A binder for YjcQ, a protein from Eggerthellaceae, must solve two chemical problems on one largely helical surface. Leucine, isoleucine, methionine and phenylalanine side chains offer nonpolar contact, while the acidic and basic groups among them need either water or a polar partner. The candidate is a three-helix minibinder of 93 residues. All structures and effects described here come from computational prediction of the interface, not from measurement.

Target sequence: MSSDDFDVIVYKVLAYIMACAKADVVPSIAKAREISKAGSVYWAMVARSMVADGLIVGVSVETYYDGTSEVTAGTDFGITQRGAQYLRDSSKMREAAHLLGSAFTESLPILIEATKALL

Starting binder: SPRRRRLIRRIRRVLRRARRRARELEEEFRRNPDPLRRDALDFVIDAFDEAIFLLEQRLAALEAGGPGTNDPEYLRERERLAELVEQLIRASQ

The predicted pose of the binder on its target:
Amino acid sequence: MSSDDFDVIVYKVLAYIMACAKADVVPSIAKAREISKAGSVYWAMVARSMVADGLIVGVSVETYYDGTSEVTAGTDFGITQRGAQYLRDSSKMREAAHLLGSAFTESLPILIEATKALL
Amino acid sequence: SPRRRRLIRRIRRVLRRARRRARELEEEFRRNPDPLRRDALDFVIDAFDEAIFLLEQRLAALEAGGPGTNDPEYLRERERLAELVEQLIRASQ
């Protein structure tokens, strides 16, 4: 089963869908599932969350009485503008973390403290 | 109130740390000729600017003795900063 964090899976799936869009190719829900490396329960949870958050369209998640789930896609399967923004923000953040190293990681505790102090 | 005074002291402490760190990042930005590293620094500096702005607003409200923590716009901006920080945490992994 996948050990990737939820947000890593979302990033990878959105990146795949965006790459398909740029290549003028219809994305495959089966390929997205392969990229996730998640088992069926976890994959269904990720897919449901992406739909609920408005990051993708054209995906349905059905959970059956026996507890199994099916994630299917229609011909309108794609990334939304909100999903594209999420992908751009995640890509910039990953590049910043990579380029900055300790300058990035030393900054993070202070930003965390700031968010807590605002509560 | 003792609770309000403790919060004011905490916010002042976090502001000092945030301002100092932002200045250190700005100095690195000025010294660094690499455009990609400068863009990355600018991104992190922008996060600090937003945090400092929100902290300054909260401090001002607390020092004025008002209950300004329920302003919907303030709460919305606070939530946006929290989401940004969560994304930064995940990016560091």

Every mutation is in the binder, and each mutant is built from and compared with the incumbent, the best design so far.

With Arg21→Val + Leu54→Phe, the binder is predicted to hold the target far more loosely. Arg21, on the first helix, hydrogen-bonds to the target's Ser107 and Ala103 backbone and forms a salt bridge with its Glu106; Leu54, on the second, rests on target Leu118. Valine cannot supply those polar bonds, but the mutant has no reliable pose from which to assign blame.

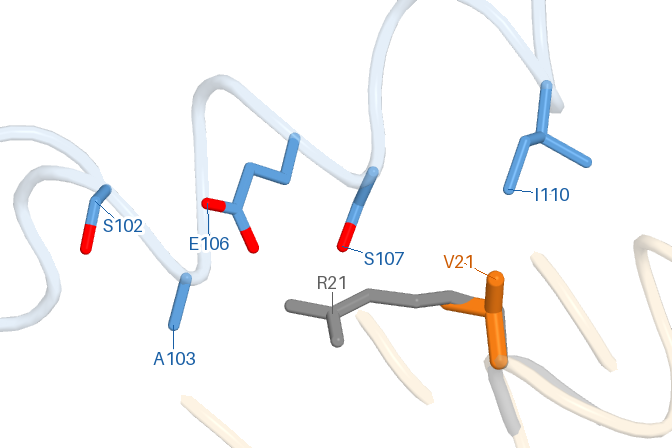
Arg21→Val, overlaid on the earlier pose near target Ala103, Glu106 and Ser107, with the old side chain gray, the new one orange and target residues blue. In every panel, a dashed line is a polar contact in that particular model; the text follows the consensus of the predictions, so the two can differ.

For Glu50→Val + Arg58→Tyr, the computed verdict is detrimental. On the second helix, Val50 finds target Phe104 where glutamate had no steady partner, but position 58 leaves target Leu118 and merely grazes Ala97 and Gly101. The binder sits differently, so the new nonpolar contact belongs to a rearranged interface.

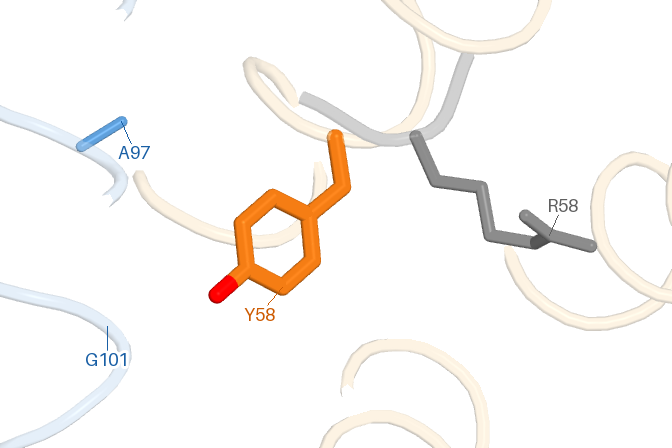
Arg58→Tyr near target Ala97 and Gly101, with the old binder overlaid on the new pose.

Ala47→Val + Leu81→Phe is expected to increase binding, and becomes the incumbent. Valine keeps alanine's contact with target Leu111. On the third helix, Leu81 met only target Thr115, whereas the phenyl ring also reaches Ala114 and Leu118. Fuller coverage of this nonpolar patch is a plausible cause, though the mutations are not tested separately.

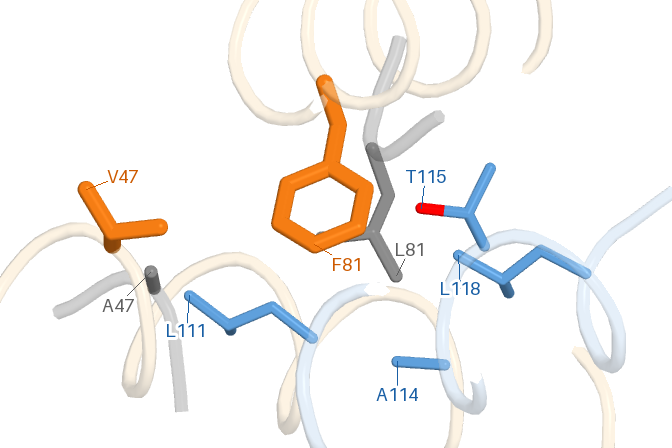
Leu81→Phe and Ala47→Val beside target Leu111, Ala114, Thr115 and Leu118.

The Arg21→Gln + Leu55→Tyr mutant binds more weakly in the model. Glutamine keeps the hydrogen bond to target Ser107 but drops that to Ala103. Tyr55, on the second helix, adds hydrogen bonds to the target backbone at Ala114 and Leu118, yet binder Arg58 loses its hold on Leu118. The larger ring may crowd its neighbour.

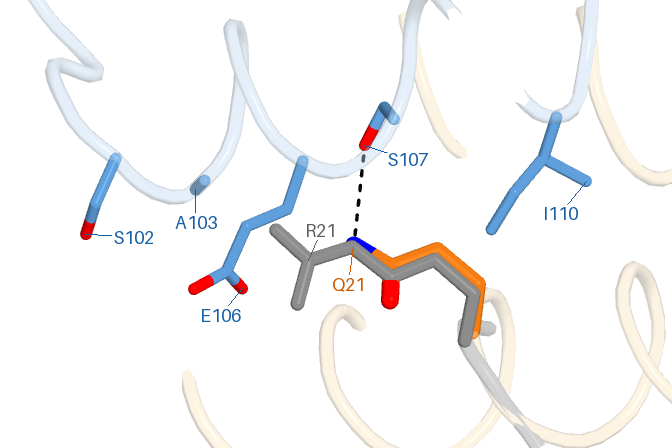
Arg21→Gln beside target Ala103, Ser107 and Ile110.

Phe43→Asp + Gln87→Ala gives a tighter predicted complex and is carried forward. Position 43, on the second helix, gives up target Met93 but stays against Lys92, whose positive charge may suit aspartate, although no salt bridge appears. Ala87, on the third helix, keeps target Met93 and trades Tyr86 for Asp89. Binder Val44 and Phe81 gain nonpolar contacts, suggesting that smaller side chains let the helices settle.

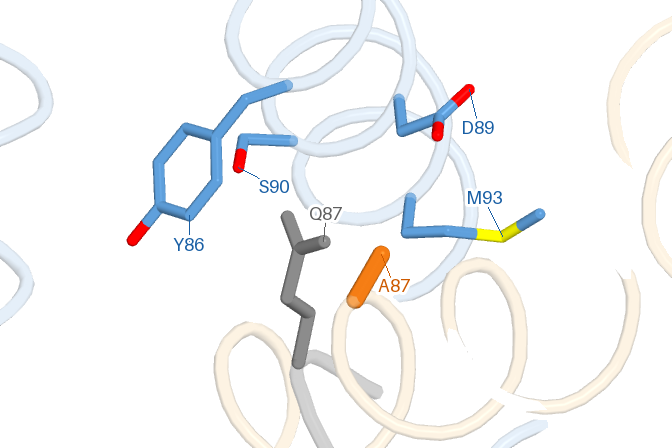
Gln87→Ala beside target Tyr86, Asp89 and Met93.

Leu88→Ile + Ile89→Val is computed to be detrimental. These third-helix neighbours both lose target Leu108, while position 88 retains Met93 and Phe104 and position 89 retains Ile112. The changes look conservative, but moving a branch and removing a carbon apparently cost reach.

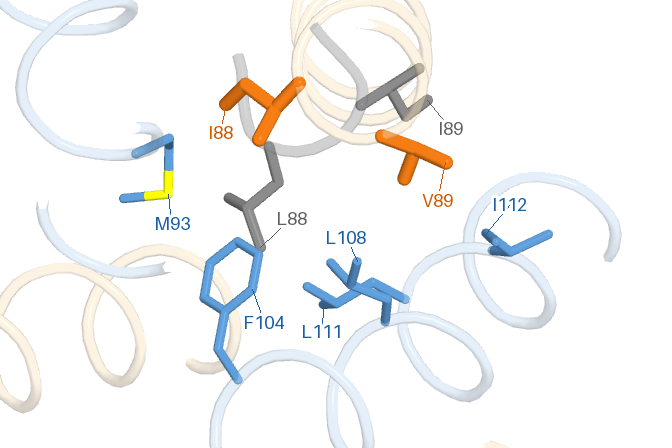
Leu88→Ile and Ile89→Val among target Met93, Phe104, Leu108 and Ile112.

With Leu54→Met + Arg58→Ile, binding is expected to decrease. Methionine preserves the contact with target Leu118. Arg58 lies against that leucine and here hydrogen-bonds to the target's Ala117 backbone; isoleucine cannot make the bond and scarcely reaches the leucine, which may explain the decline.

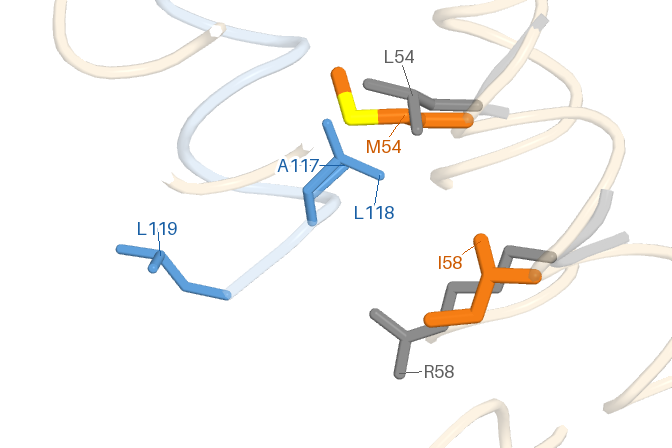
Arg58→Ile and Leu54→Met near target Ala117, Leu118 and Leu119.

The model has Ala40→Ser + Arg90→Lys binding far more weakly, with no dependable pose. Ala40, on the second helix, nestles among target Ala96, Leu99 and Leu100, where a hydroxyl would probably lack a partner. Arg90, on the third, hydrogen-bonds to target Tyr86 and Ser90, an arrangement lysine may not reproduce. Either change could be responsible.

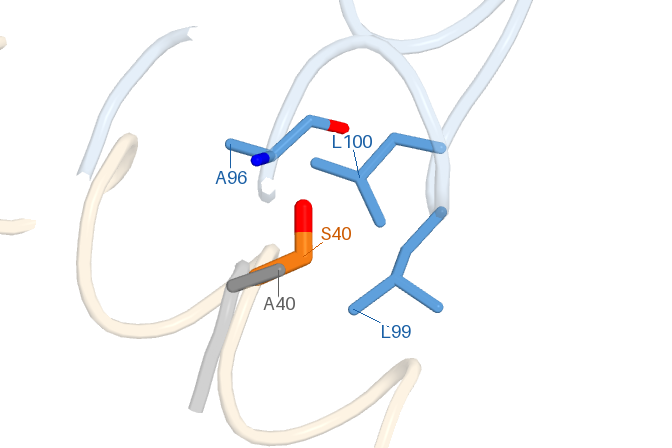
Ala40→Ser, overlaid on the earlier pose beside target Ala96, Leu99 and Leu100.

Arg58→Val + Leu84→Ile also loosens predicted binding greatly and leaves the pose uncertain. Valine is probably too short to replace Arg58 against target Leu118. Leu84, on the third helix, only brushes target Asp89 and Met93. Both replacements branch at the β-carbon, which helices tend to disfavor.

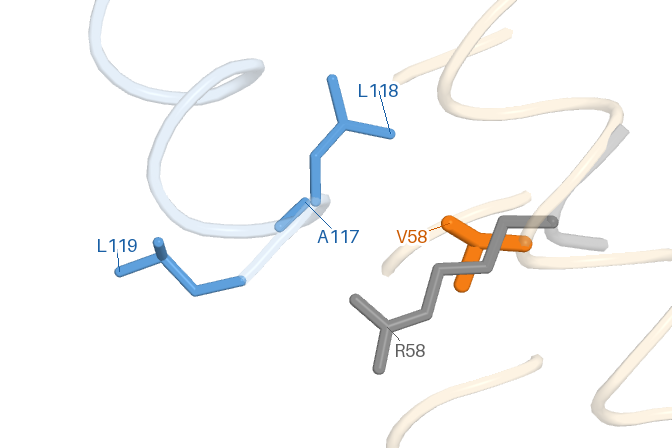
Arg58→Val, overlaid on the earlier pose near target Ala117 and Leu118.

For Leu36→Gln + Ala40→Leu, the predicted effect is strongly detrimental. Leu36, on the second helix, hardly meets target Leu99; glutamine packs against it and hydrogen-bonds to Glu95. Leu40 adds target Glu95 to alanine's contacts. However, binder Val44 and Ala91 both lose target Phe104, as though local bulk were propping the surfaces apart.

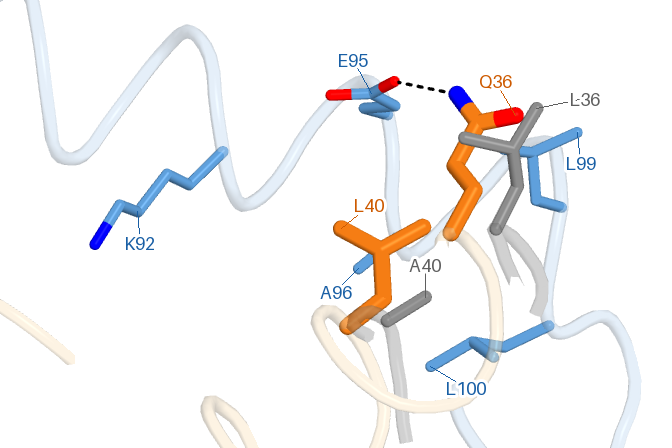
Ala40→Leu and Leu36→Gln beside target Glu95, Ala96, Leu99 and Leu100.

Glu28→Phe + Val85→Leu is expected to reduce binding. Glu28, on the first helix, grazes target Ala103, and phenylalanine finds no steady partner. On the third, Leu85 meets target Leu111 and Thr115 just as valine does, while binder Phe81 loses target Ala114 and binder Ile89 loses target Ile112. The extra volume seems only to disturb neighbours.

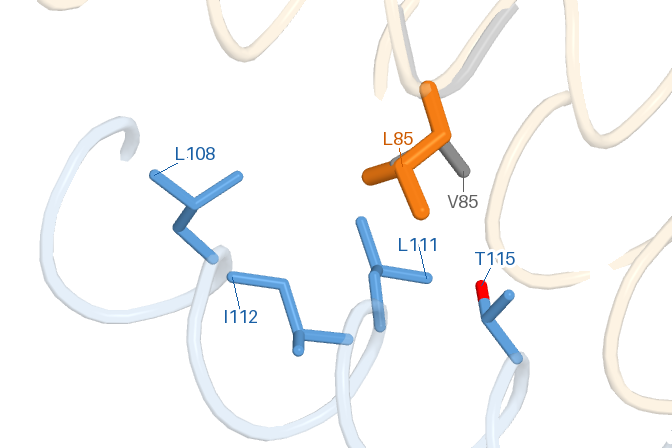
Val85→Leu beside target Leu111, Ile112 and Thr115.

The Asp71→Arg + Arg80→Glu mutant binds far more weakly in the calculation. Position 71, in a loop, has no steady contact before or after. Arg80, on the third helix, lies against target Gln85 and forms a salt bridge with Asp89; glutamate does neither. Reversing a charge opposite an acid is the likelier culprit.

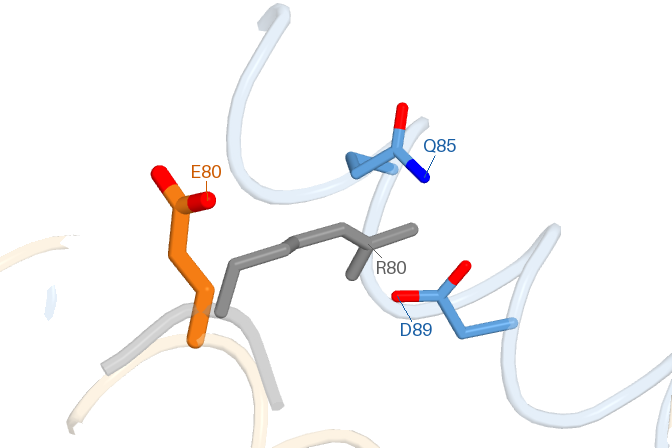
Arg80→Glu near target Gln85 and Asp89.

Arg37→His + Tyr74→Lys makes the predicted complex looser. Histidine, on the second helix, keeps the hydrogen bond to the target's Leu99 backbone, while position 74, on the third, loses a faint touch on target Leu118. These local changes explain little, although binder Arg80 also loses its salt bridge to target Asp89.

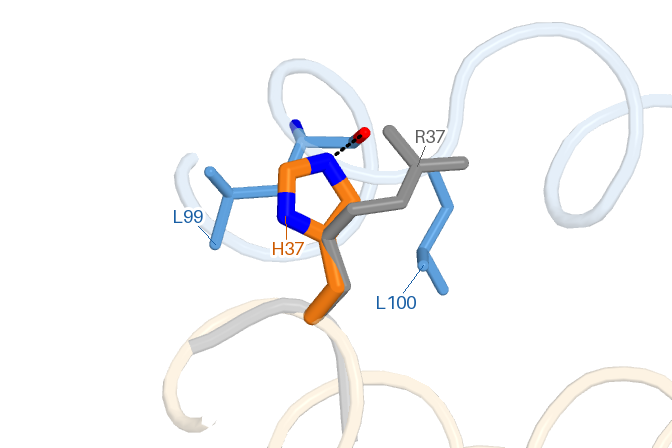
Arg37→His beside target Leu99 and Leu100, with the old binder overlaid on the new pose.

Arg21→Gln + Leu36→Gln is computed to be beneficial and becomes the incumbent. Gln21 gives up the bonds to target Ala103 and Glu106 but keeps the hydrogen bond to Ser107, packing against that residue and Ile110. Gln36, like leucine, only skims target Leu99. The contacts do not readily explain the gain. Both mutations appeared earlier in losing mutants, which casts suspicion on their partners there, Tyr55 and Leu40.

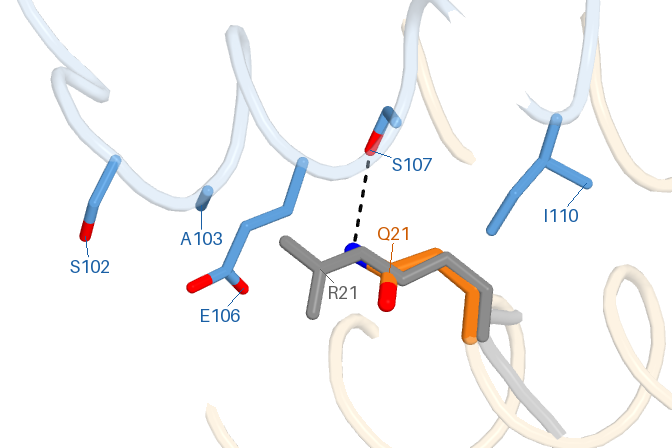
Arg21→Gln beside target Glu106, Ser107 and Ile110.

With Leu55→Met + Arg58→Leu, binding is expected to stay about level, and the incumbent stands. Both positions remain on target Leu118, and methionine adds Ala114. Leucine preserves the packing that isoleucine lost at position 58, suggesting that reach matters more there than charge.

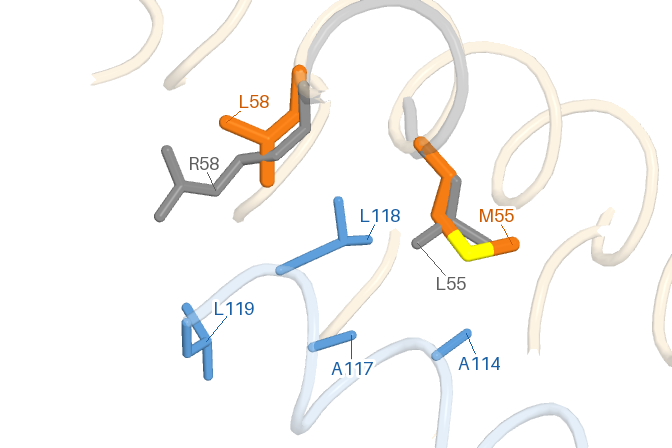
Leu55→Met and Arg58→Leu near target Ala114 and Leu118.

The Val47→Ala + Leu84→Ala mutant is modelled as binding far more weakly. Ala47 still touches target Leu111, and position 84 loses only marginal contacts, but binder Arg80 parts from target Gln85 and Asp89. The two larger side chains may brace the helices in ways their direct contacts do not reveal.

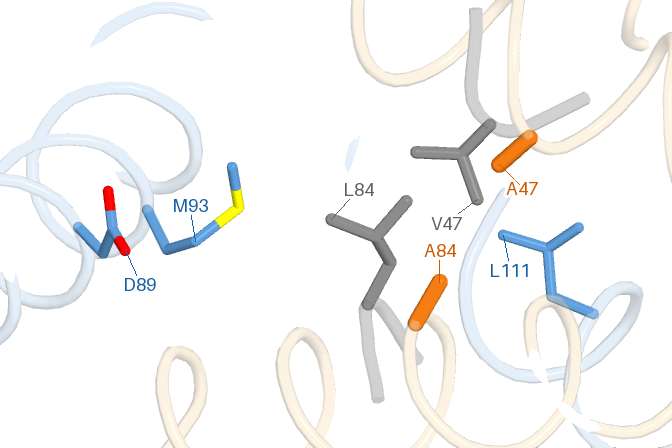
Val47→Ala and Leu84→Ala near target Asp89, Met93 and Leu111.

Arg17→Asn + Ala40→Leu leaves predicted binding much looser. Asparagine, on the first helix, retains arginine's contact with target Ile110. Leu40 again reaches target Glu95, while binder Val85 loses target Thr115 and binder Leu88 loses target Leu108. This repeats the pattern of local gain and distant loss, consistent with too little room at position 40.

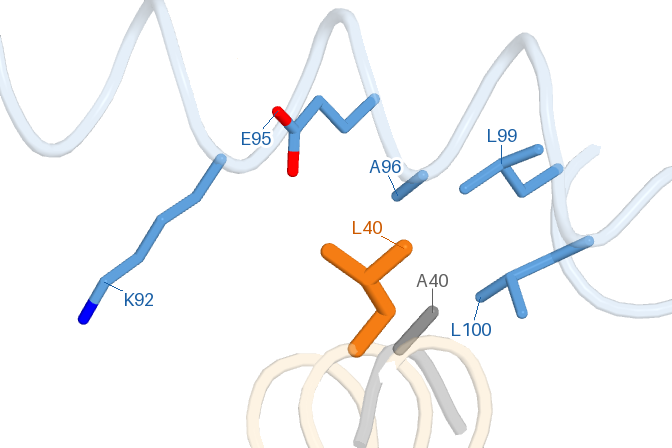
Ala40→Leu beside target Glu95, Ala96, Leu99 and Leu100.

The best design overall carries Arg21→Gln + Leu36→Gln + Phe43→Asp + Ala47→Val + Leu81→Phe + Gln87→Ala. Its interface is modelled with confidence, and its predicted binding is far better than that of the starting design.

Final binder: SPRRRRLIRRIRRVLRRARRQARELEEEFRRNPDPQRRDALDDVIDVFDEAIFLLEQRLAALEAGGPGTNDPEYLRERERFAELVEALIRASQ

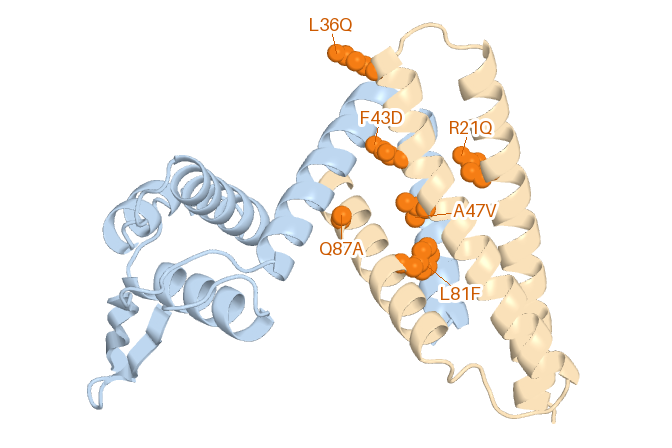
The final complex, with the target pale blue, the binder pale orange and the side chains that differ from the start as orange spheres.

For this target, the predictions favor a closely fitted nonpolar core, although paired mutations make every single-position preference an inference. Binder Val47, Phe48, Phe81 and Val85 cover the target surface around Leu111, and Leu88 and Ile89 reach its Phe104, Leu108 and Ile112. Target Leu118 is best met by leucine or methionine at binder position 55 and a side chain with the reach of arginine or leucine at 58. Small residues suit positions 40 and 87, and Leu84 is worth keeping despite its slight contact.

Around that core, the predictions favor matched polar groups: binder Gln21 at target Ser107, Asp43 near target Lys92, Arg80 opposite target Asp89, and Arg90 at target Tyr86 and Ser90. They argue against bulk or a hydroxyl at binder position 40, tyrosine at 55 or 58, β-branching at 58, 84 or 88, and an acid at 80. An added contact appears worthwhile only when the rest of the interface stays seated.